# Nanobody substitutions against a ribonuclease A-domain protein

The target was a ribonuclease A-domain-containing protein from Percomorphaceae.

Target sequence: MRIKQSPIKFLKRHLPSGTPDSVDYNEWEKFIKSLGGCDRPTQSFLHPKDLDRVRAVCSDEGGKVFKDNLCISQQPFTFVTVRSTPGTCGIRKVEQERKHLILACEVLENQCVPVHFEGNPTDQRPSNNHDVSTPCFIVDKLFL

Starting nanobody, numbered sequentially along the chain: EVQLVESGGGLVQAGGSLRLSCVASGIDIEKLLIAWYRQPPGNERDWVATIYGDDITYADSVKGRFTVSRDNAKNTLYLQMNSLEPEDTATYYCWDFFRGIWGQGTLVTVSS

In silico complex, binder last:
Amino acid sequence: MRIKQSPIKFLKRHLPSGTPDSVDYNEWEKFIKSLGGCDRPTQSFLHPKDLDRVRAVCSDEGGKVFKDNLCISQQPFTFVTVRSTPGTCGIRKVEQERKHLILACEVLENQCVPVHFEGNPTDQRPSNNHDVSTPCFIVDKLFL
Amino acid sequence: EVQLVESGGGLVQAGGSLRLSCVASGIDIEKLLIAWYRQPPGNERDWVATIYGDDITYADSVKGRFTVSRDNAKNTLYLQMNSLEPEDTATYYCWDFFRGIWGQGTLVTVSS
Repeated sequence: MRIKQSPIKFLKRHLPSGTPDSVDYNEWEKFIKSLGGCDRPTQSFLHPKDLDRVRAVCSDEGGKVFKDNLCISQQPFTFVTVRSTPGTCGIRKVEQERKHLILACEVLENQCVPVHFEGNPTDQRPSNNHDVSTPCFIVDKLFL
Repeated sequence: EVQLVESGGGLVQAGGSLRLSCVASGIDIEKLLIAWYRQPPGNERDWVATIYGDDITYADSVKGRFTVSRDNAKNTLYLQMNSLEPEDTATYYCWDFFRGIWGQGTLVTVSS
């Protein structure tokens, strides 16, 4: 039931292998088609080499609590956002971005891990007001 | 307590093969989402491969030469490395996605 959730789907959507190393539209169109389609007209891709850094966004090593179960990364990431035409997968735009990640975090296997790419359209930055504790565990329950 | 321990590294000639092991303790390896990473001497850590469920993905630089497999009875993940090149020289680590835990690493040296 919850096995369909979340970090595996998140990783397949956002950290697939074989992403082009460029912003070439032909390479990206081929790639998007190989993923099984383009029903989502905007897709963002991180490189699998950053997997450990992505996981850390849901911990005090790499992130801060942004809001509710969302964490914002303490360091920026470079990723590619692809806009395509649903159905045909024709590429409308390929943009390399450098922004802090905002990820939803959930408890799976007693660990707080990323399960959703929230996006950061307004280029939010981590701040002193953001809590460094994880969103998934209530620290009070473990200690206080 | 969950631990990962790598082994099987050593010195090998270019064109040769090695099989690395990552033994998990404290949890069943089939429940882990594990990546292999490597760190060449004096360089940044590189991603090599990830296994989660039935899905295995590889870095382009190792695809076709390296193979990941899992033996649940031995609680062990393997990295079979074939057609080794001097550029494969590195310390190899397994890493658990859920806990963020690294093994201690095992050194592979490929001589020309």

All structures and shifts in binding described here were computed, and none was checked by experiment.

## Round 1: Phe97Asp

With Phe97Asp in the binder's CDR3, predicted affinity fell sharply. The phenylalanine had lain against target Pro7, Leu11, Leu51, Arg55, Val113 and Pro114, its backbone hydrogen-bonded to Arg55. The variant could not be placed reliably, probably because a short carboxylate neither fills this largely hydrophobic patch nor sheds its water easily. The starting sequence remained the working design.

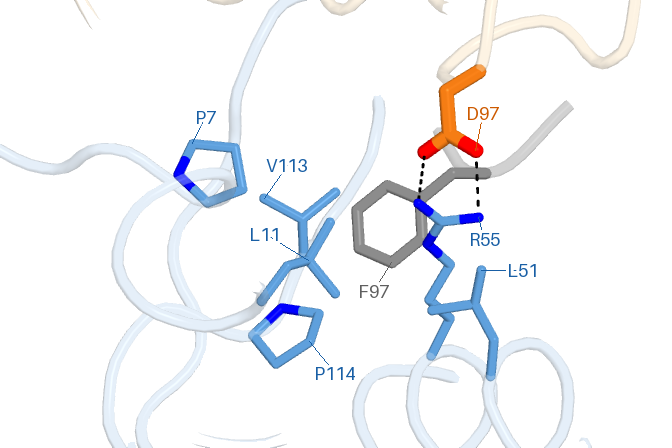
Phe97Asp among target Pro7, Leu11, Leu51, Arg55, Val113 and Pro114, with the old side chain gray, the new one orange and target residues blue. These views use one predicted model apiece and draw its polar contacts as dashes; the text goes by what most predictions agree on, which may be fewer bonds.

## Round 2: Asp55Arg

Asp55Arg in CDR2 weakened the modelled interaction and was set aside. The aspartate had formed a salt bridge with target Lys12, whereas the arginine found no lasting partner. Bringing a positive charge near that lysine plausibly turned attraction into repulsion.

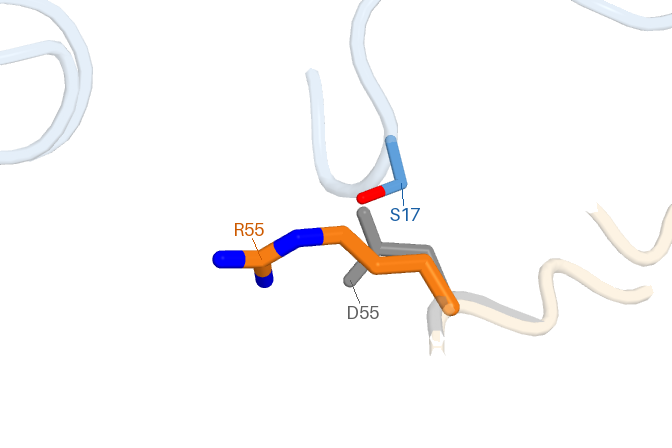
Asp55Arg near target Ser17, with the old binder superimposed on the new pose.

## Round 3: Tyr52Asn

Computed binding hardly moved with Tyr52Asn in CDR2, and the tyrosine stayed. Its ring had rested on target Ile8 and Lys12, while asparagine made no consistent contact. Binder Asp55 also lost its salt bridge to target Lys12, and binder Phe97 parted from target Pro7. The contacts did not explain why this cost so little, but the result suggested that the bridge itself was dispensable.

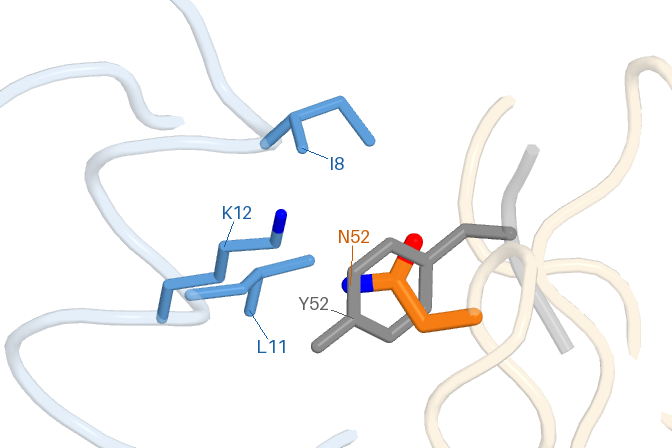
Tyr52Asn beside target Ile8, Leu11 and Lys12.

## Round 4: Lys31Asp

Lys31Asp in CDR1 raised predicted affinity and entered the working design. The lysine had only grazed target Glu109, and the aspartate just reached target Lys4. Meanwhile, binder Leu33 and Phe97 lost their packing against target Leu11 and Pro7, respectively. Direct contacts therefore accounted poorly for the gain. A longer-range attraction to the target's basic N-terminal stretch was one possible cause.

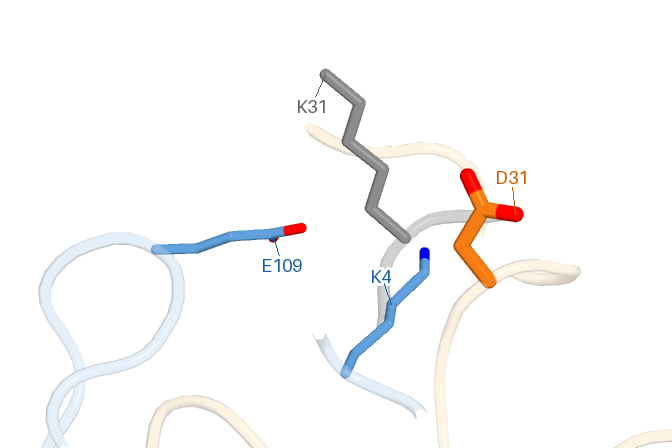
Lys31Asp with target Lys4 and Glu109.

## Round 5: Thr57Tyr and Arg99Asp

Thr57Tyr in CDR2 and Arg99Asp in CDR3 together made the modelled interaction much weaker, and neither was kept. The threonine had touched target Ser17 and the arginine target Gln111, but the variant gave no trustworthy arrangement to inspect. The bulky ring may have crowded its site, or the carboxylate may have been repelled by target Glu109. Their effects could not be separated.

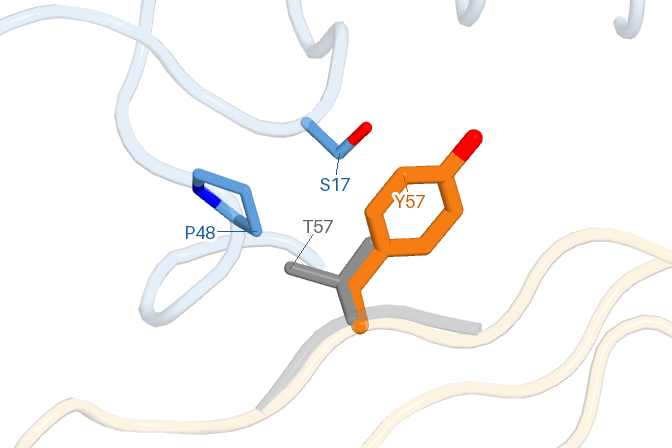
Thr57Tyr near target Ser17 and Pro48, with the variant superimposed on the earlier design's pose.

## Round 6: Asp31Ile

After Asp31Ile, computed binding went down, so the aspartate was retained. Its glancing contact with target Lys4 disappeared, and isoleucine established nothing in its place. This fitted the idea that negative charge was useful at this edge of the interface, where a hydrophobic side chain had little to bury itself against.

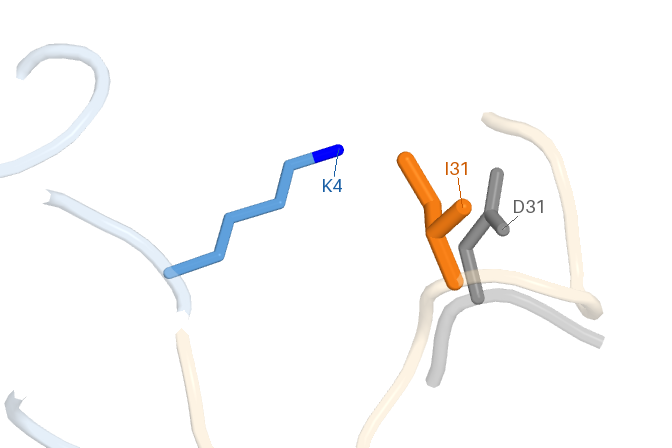
Asp31Ile near target Lys4.

## Round 7: Arg99Lys

Arg99Lys left predicted affinity about level and was not adopted. Lysine preserved the packing against target Gln111 and added a salt bridge to target Glu109. Surface ion pairs often barely repay the cost of displacing water and ordering flexible side chains, which may be why this one brought no clear benefit.

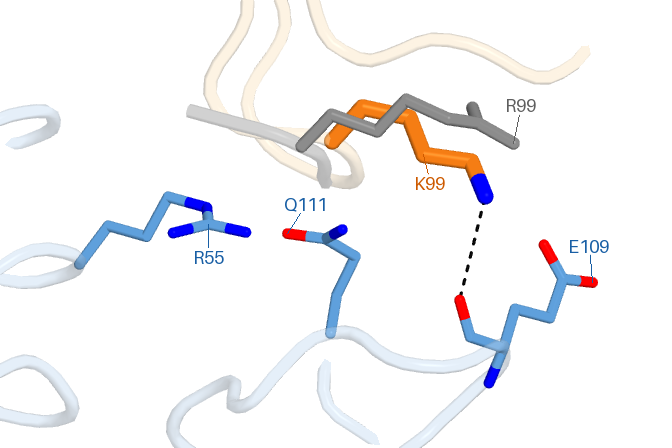
Arg99Lys with target Arg55, Glu109 and Gln111.

## Round 8: Phe98Gln

Phe98Gln in CDR3 lowered computed binding, and the working design kept its phenylalanine. The backbone hydrogen bond to target Arg55 survived, while side-chain packing shifted from target Pro7 to Leu108. Binder Arg99 gained a salt bridge to target Glu109, evidently without making up the difference. A polar amide probably suited this nonpolar surface less well than the ring had.

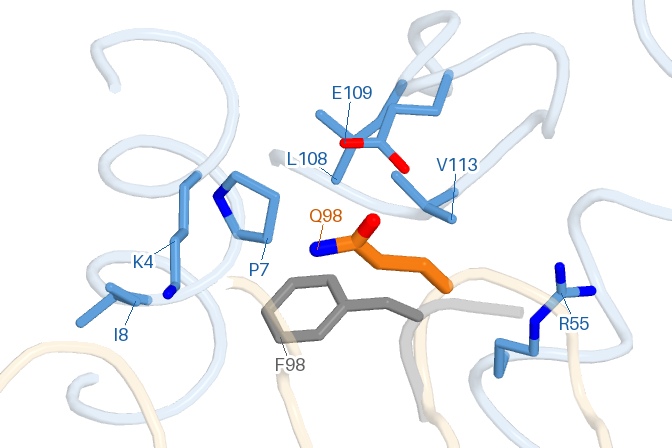
Phe98Gln amid target residues including Pro7, Arg55, Leu108, Glu109 and Val113.

## Round 9: Trp95Lys

Trp95Lys in CDR3 sent predicted affinity far down and was discarded. The indole had spanned Leu51, Asp52 and Arg55 on a target helix, and with lysine no dependable binding mode emerged. Although lysine could in principle pair with target Asp52, it lacks the broad face that seemed to matter here, and it may also have repelled target Arg55.

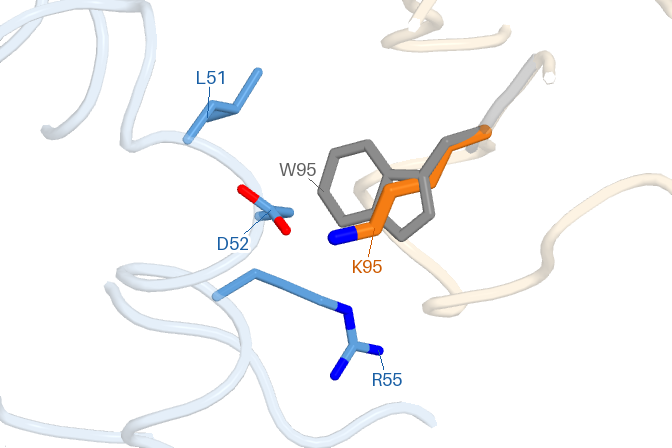
Trp95Lys against target Leu51, Asp52 and Arg55, with the variant overlaid on the earlier design's pose.

## Round 10: Asp31Trp

The modelled interaction under Asp31Trp was weaker, and the aspartate again stayed. For all its size, tryptophan merely brushed target Met1 and Lys4, little more than the aspartate had done. Aspartate had now outperformed a basic, an aliphatic and an aromatic residue, pointing to charge as its likely advantage.

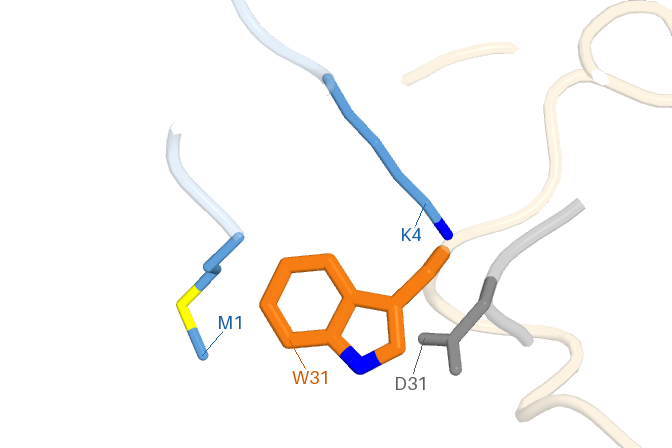
Asp31Trp near target Met1 and Lys4.

## Round 11: Leu32Tyr

With Leu32Tyr in CDR1, computed binding went up, and the substitution joined Asp31 in the working design. Leucine had made no persistent contact, whereas tyrosine lightly touched target Lys4 and Glu109. Binder Leu33 regained target Leu11, and binder Phe98 settled against target Glu109 and Gln111. Since the tyrosine's own contacts were slight, it may have helped mainly by seating CDR1 and CDR3 better.

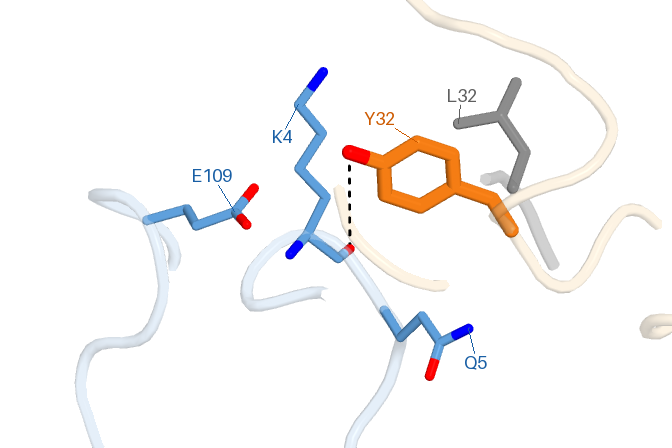
Leu32Tyr with target Lys4, Gln5 and Glu109.

## Round 12: Leu33Pro and Tyr52Phe

When Leu33Pro in CDR1 was combined with Tyr52Phe in CDR2, predicted affinity rose, and both were carried forward. Proline kept the leucine's contact with target Leu11 and also reached target Leu51. Where Tyr52 had by then touched only target Ile8, phenylalanine covered Ile8, Leu11 and Lys12. Binder Tyr32 gained packing against target Ile8 too.

Proline may have stiffened its loop in a useful shape, and losing the hydroxyl may have let the ring sit closer to the helix's nonpolar face. Neither substitution was tested alone, so the credit belonged to the pair.

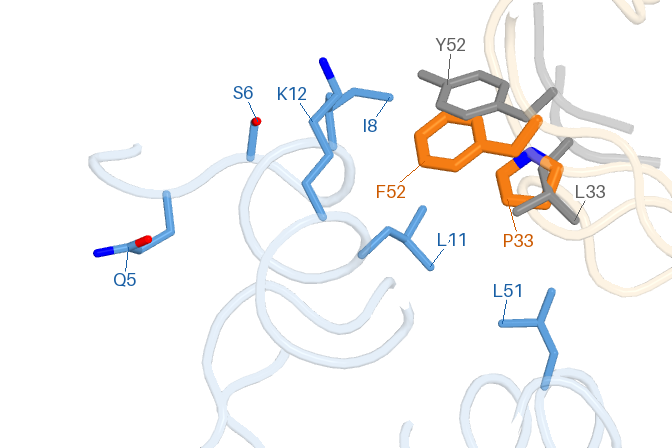
Leu33Pro and Tyr52Phe among target residues including Ile8, Leu11, Lys12 and Leu51.

## Round 13: Tyr32Arg

Tyr32Arg made the modelled interaction weaker and was dropped. Arginine exchanged the ring's packing against target Pro7 and Ile8 for a salt bridge to target Glu109, which binder Arg99 now engaged as well. Binder Pro33 lost target Leu51, and binder Phe98 lost target Gln111 and Val113. The new ion pairs were apparently worth less than the packing given up.

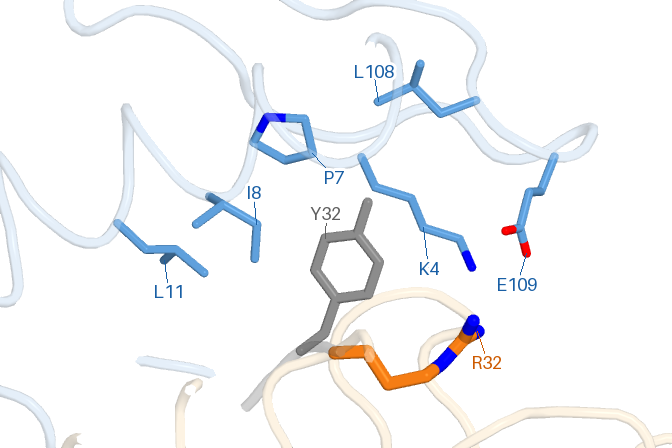
Tyr32Arg with target residues including Pro7, Ile8 and Glu109.

## Round 14: Phe98Val

Phe98Val made no appreciable difference to computed binding, so the working design stood. Valine kept the backbone hydrogen bond to target Arg55 and the packing against target Leu108, Gln111 and Val113, while trading Glu109 for Pro7.

Elsewhere, binder Tyr32 left target Ile8 to pack and hydrogen-bond with Glu109, binder Pro33 swapped target Leu51 for Pro7, and binder Trp102 lost target Asp52. Set beside the glutamine result, this suggested that position 98 needed hydrophobicity more than an aromatic ring.

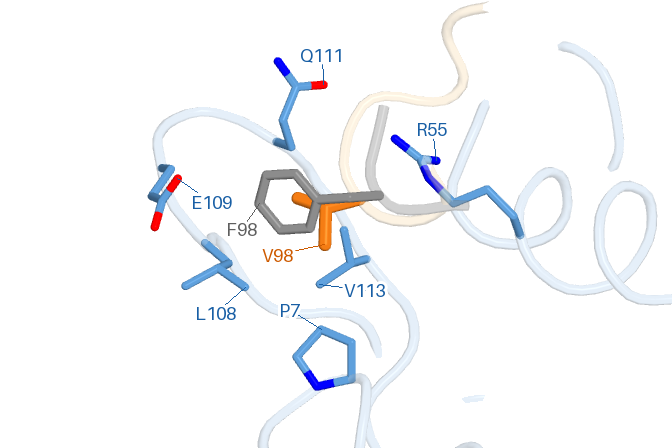
Phe98Val among target Pro7, Arg55, Leu108, Glu109, Gln111 and Val113.

## Round 15: Arg99Tyr

Following Arg99Tyr, predicted affinity was essentially unchanged, and arginine stayed. Tyrosine leaned on target Gln111 just as arginine and lysine had, so a positive charge appeared unnecessary for this contact.

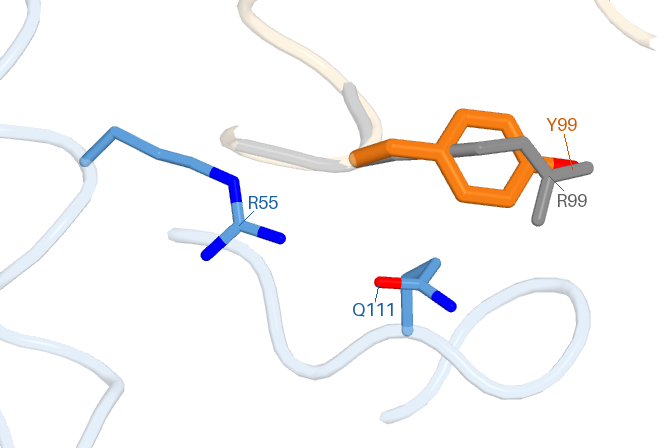
Arg99Tyr beside target Arg55 and Gln111.

## The final design and what the predictions favored

The best design came from round 12 and carried Lys31Asp, Leu32Tyr, Leu33Pro and Tyr52Phe. Its modelled interaction was much stronger than the starting nanobody's, and its interface was predicted with confidence.

Final sequence: EVQLVESGGGLVQAGGSLRLSCVASGIDIEDYPIAWYRQPPGNERDWVATIFGDDITYADSVKGRFTVSRDNAKNTLYLQMNSLEPEDTATYYCWDFFRGIWGQGTLVTVSS

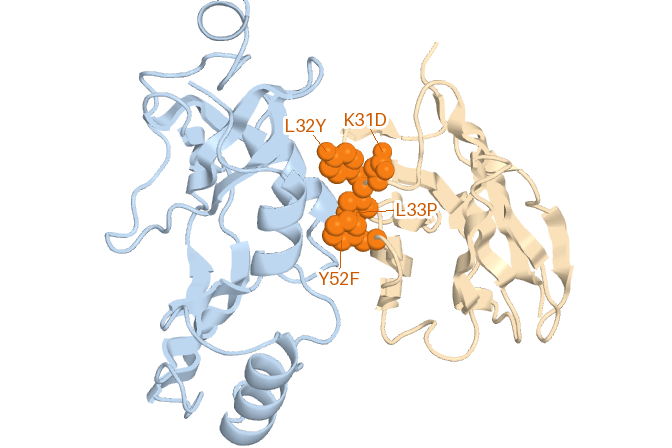
The final complex, with the target pale blue, the binder pale orange and side chains that differ from the start as orange spheres.

The predictions favored a hydrophobic center built on binder Trp95 and Phe97, which together covered target Leu11, Leu51, Asp52, Arg55 and Pro114. Beside them, position 98 did best with a nonpolar side chain, either phenylalanine or valine, and the backbones of 97 and 98 hydrogen-bonded to target Arg55. Binder Tyr32, Pro33 and Phe52 extended the packing along the target helix from Pro7 to Lys12. In the binder's framework, Tyr37 and Trp102 met target Asp52 and Trp47 covered the target's His47 to Lys49 loop, though none of these was varied.

At the rim, the predictions preferred aspartate at binder position 31 and aspartate over arginine at 55, while 99 accepted arginine, lysine or tyrosine. They argued against putting charges in place of the aromatics at 95 and 97, a polar amide at 98, and the pairing of Tyr57 with Asp99. They also gave no reason to sacrifice packing for salt bridges to target Glu109, which appeared repeatedly without raising predicted affinity.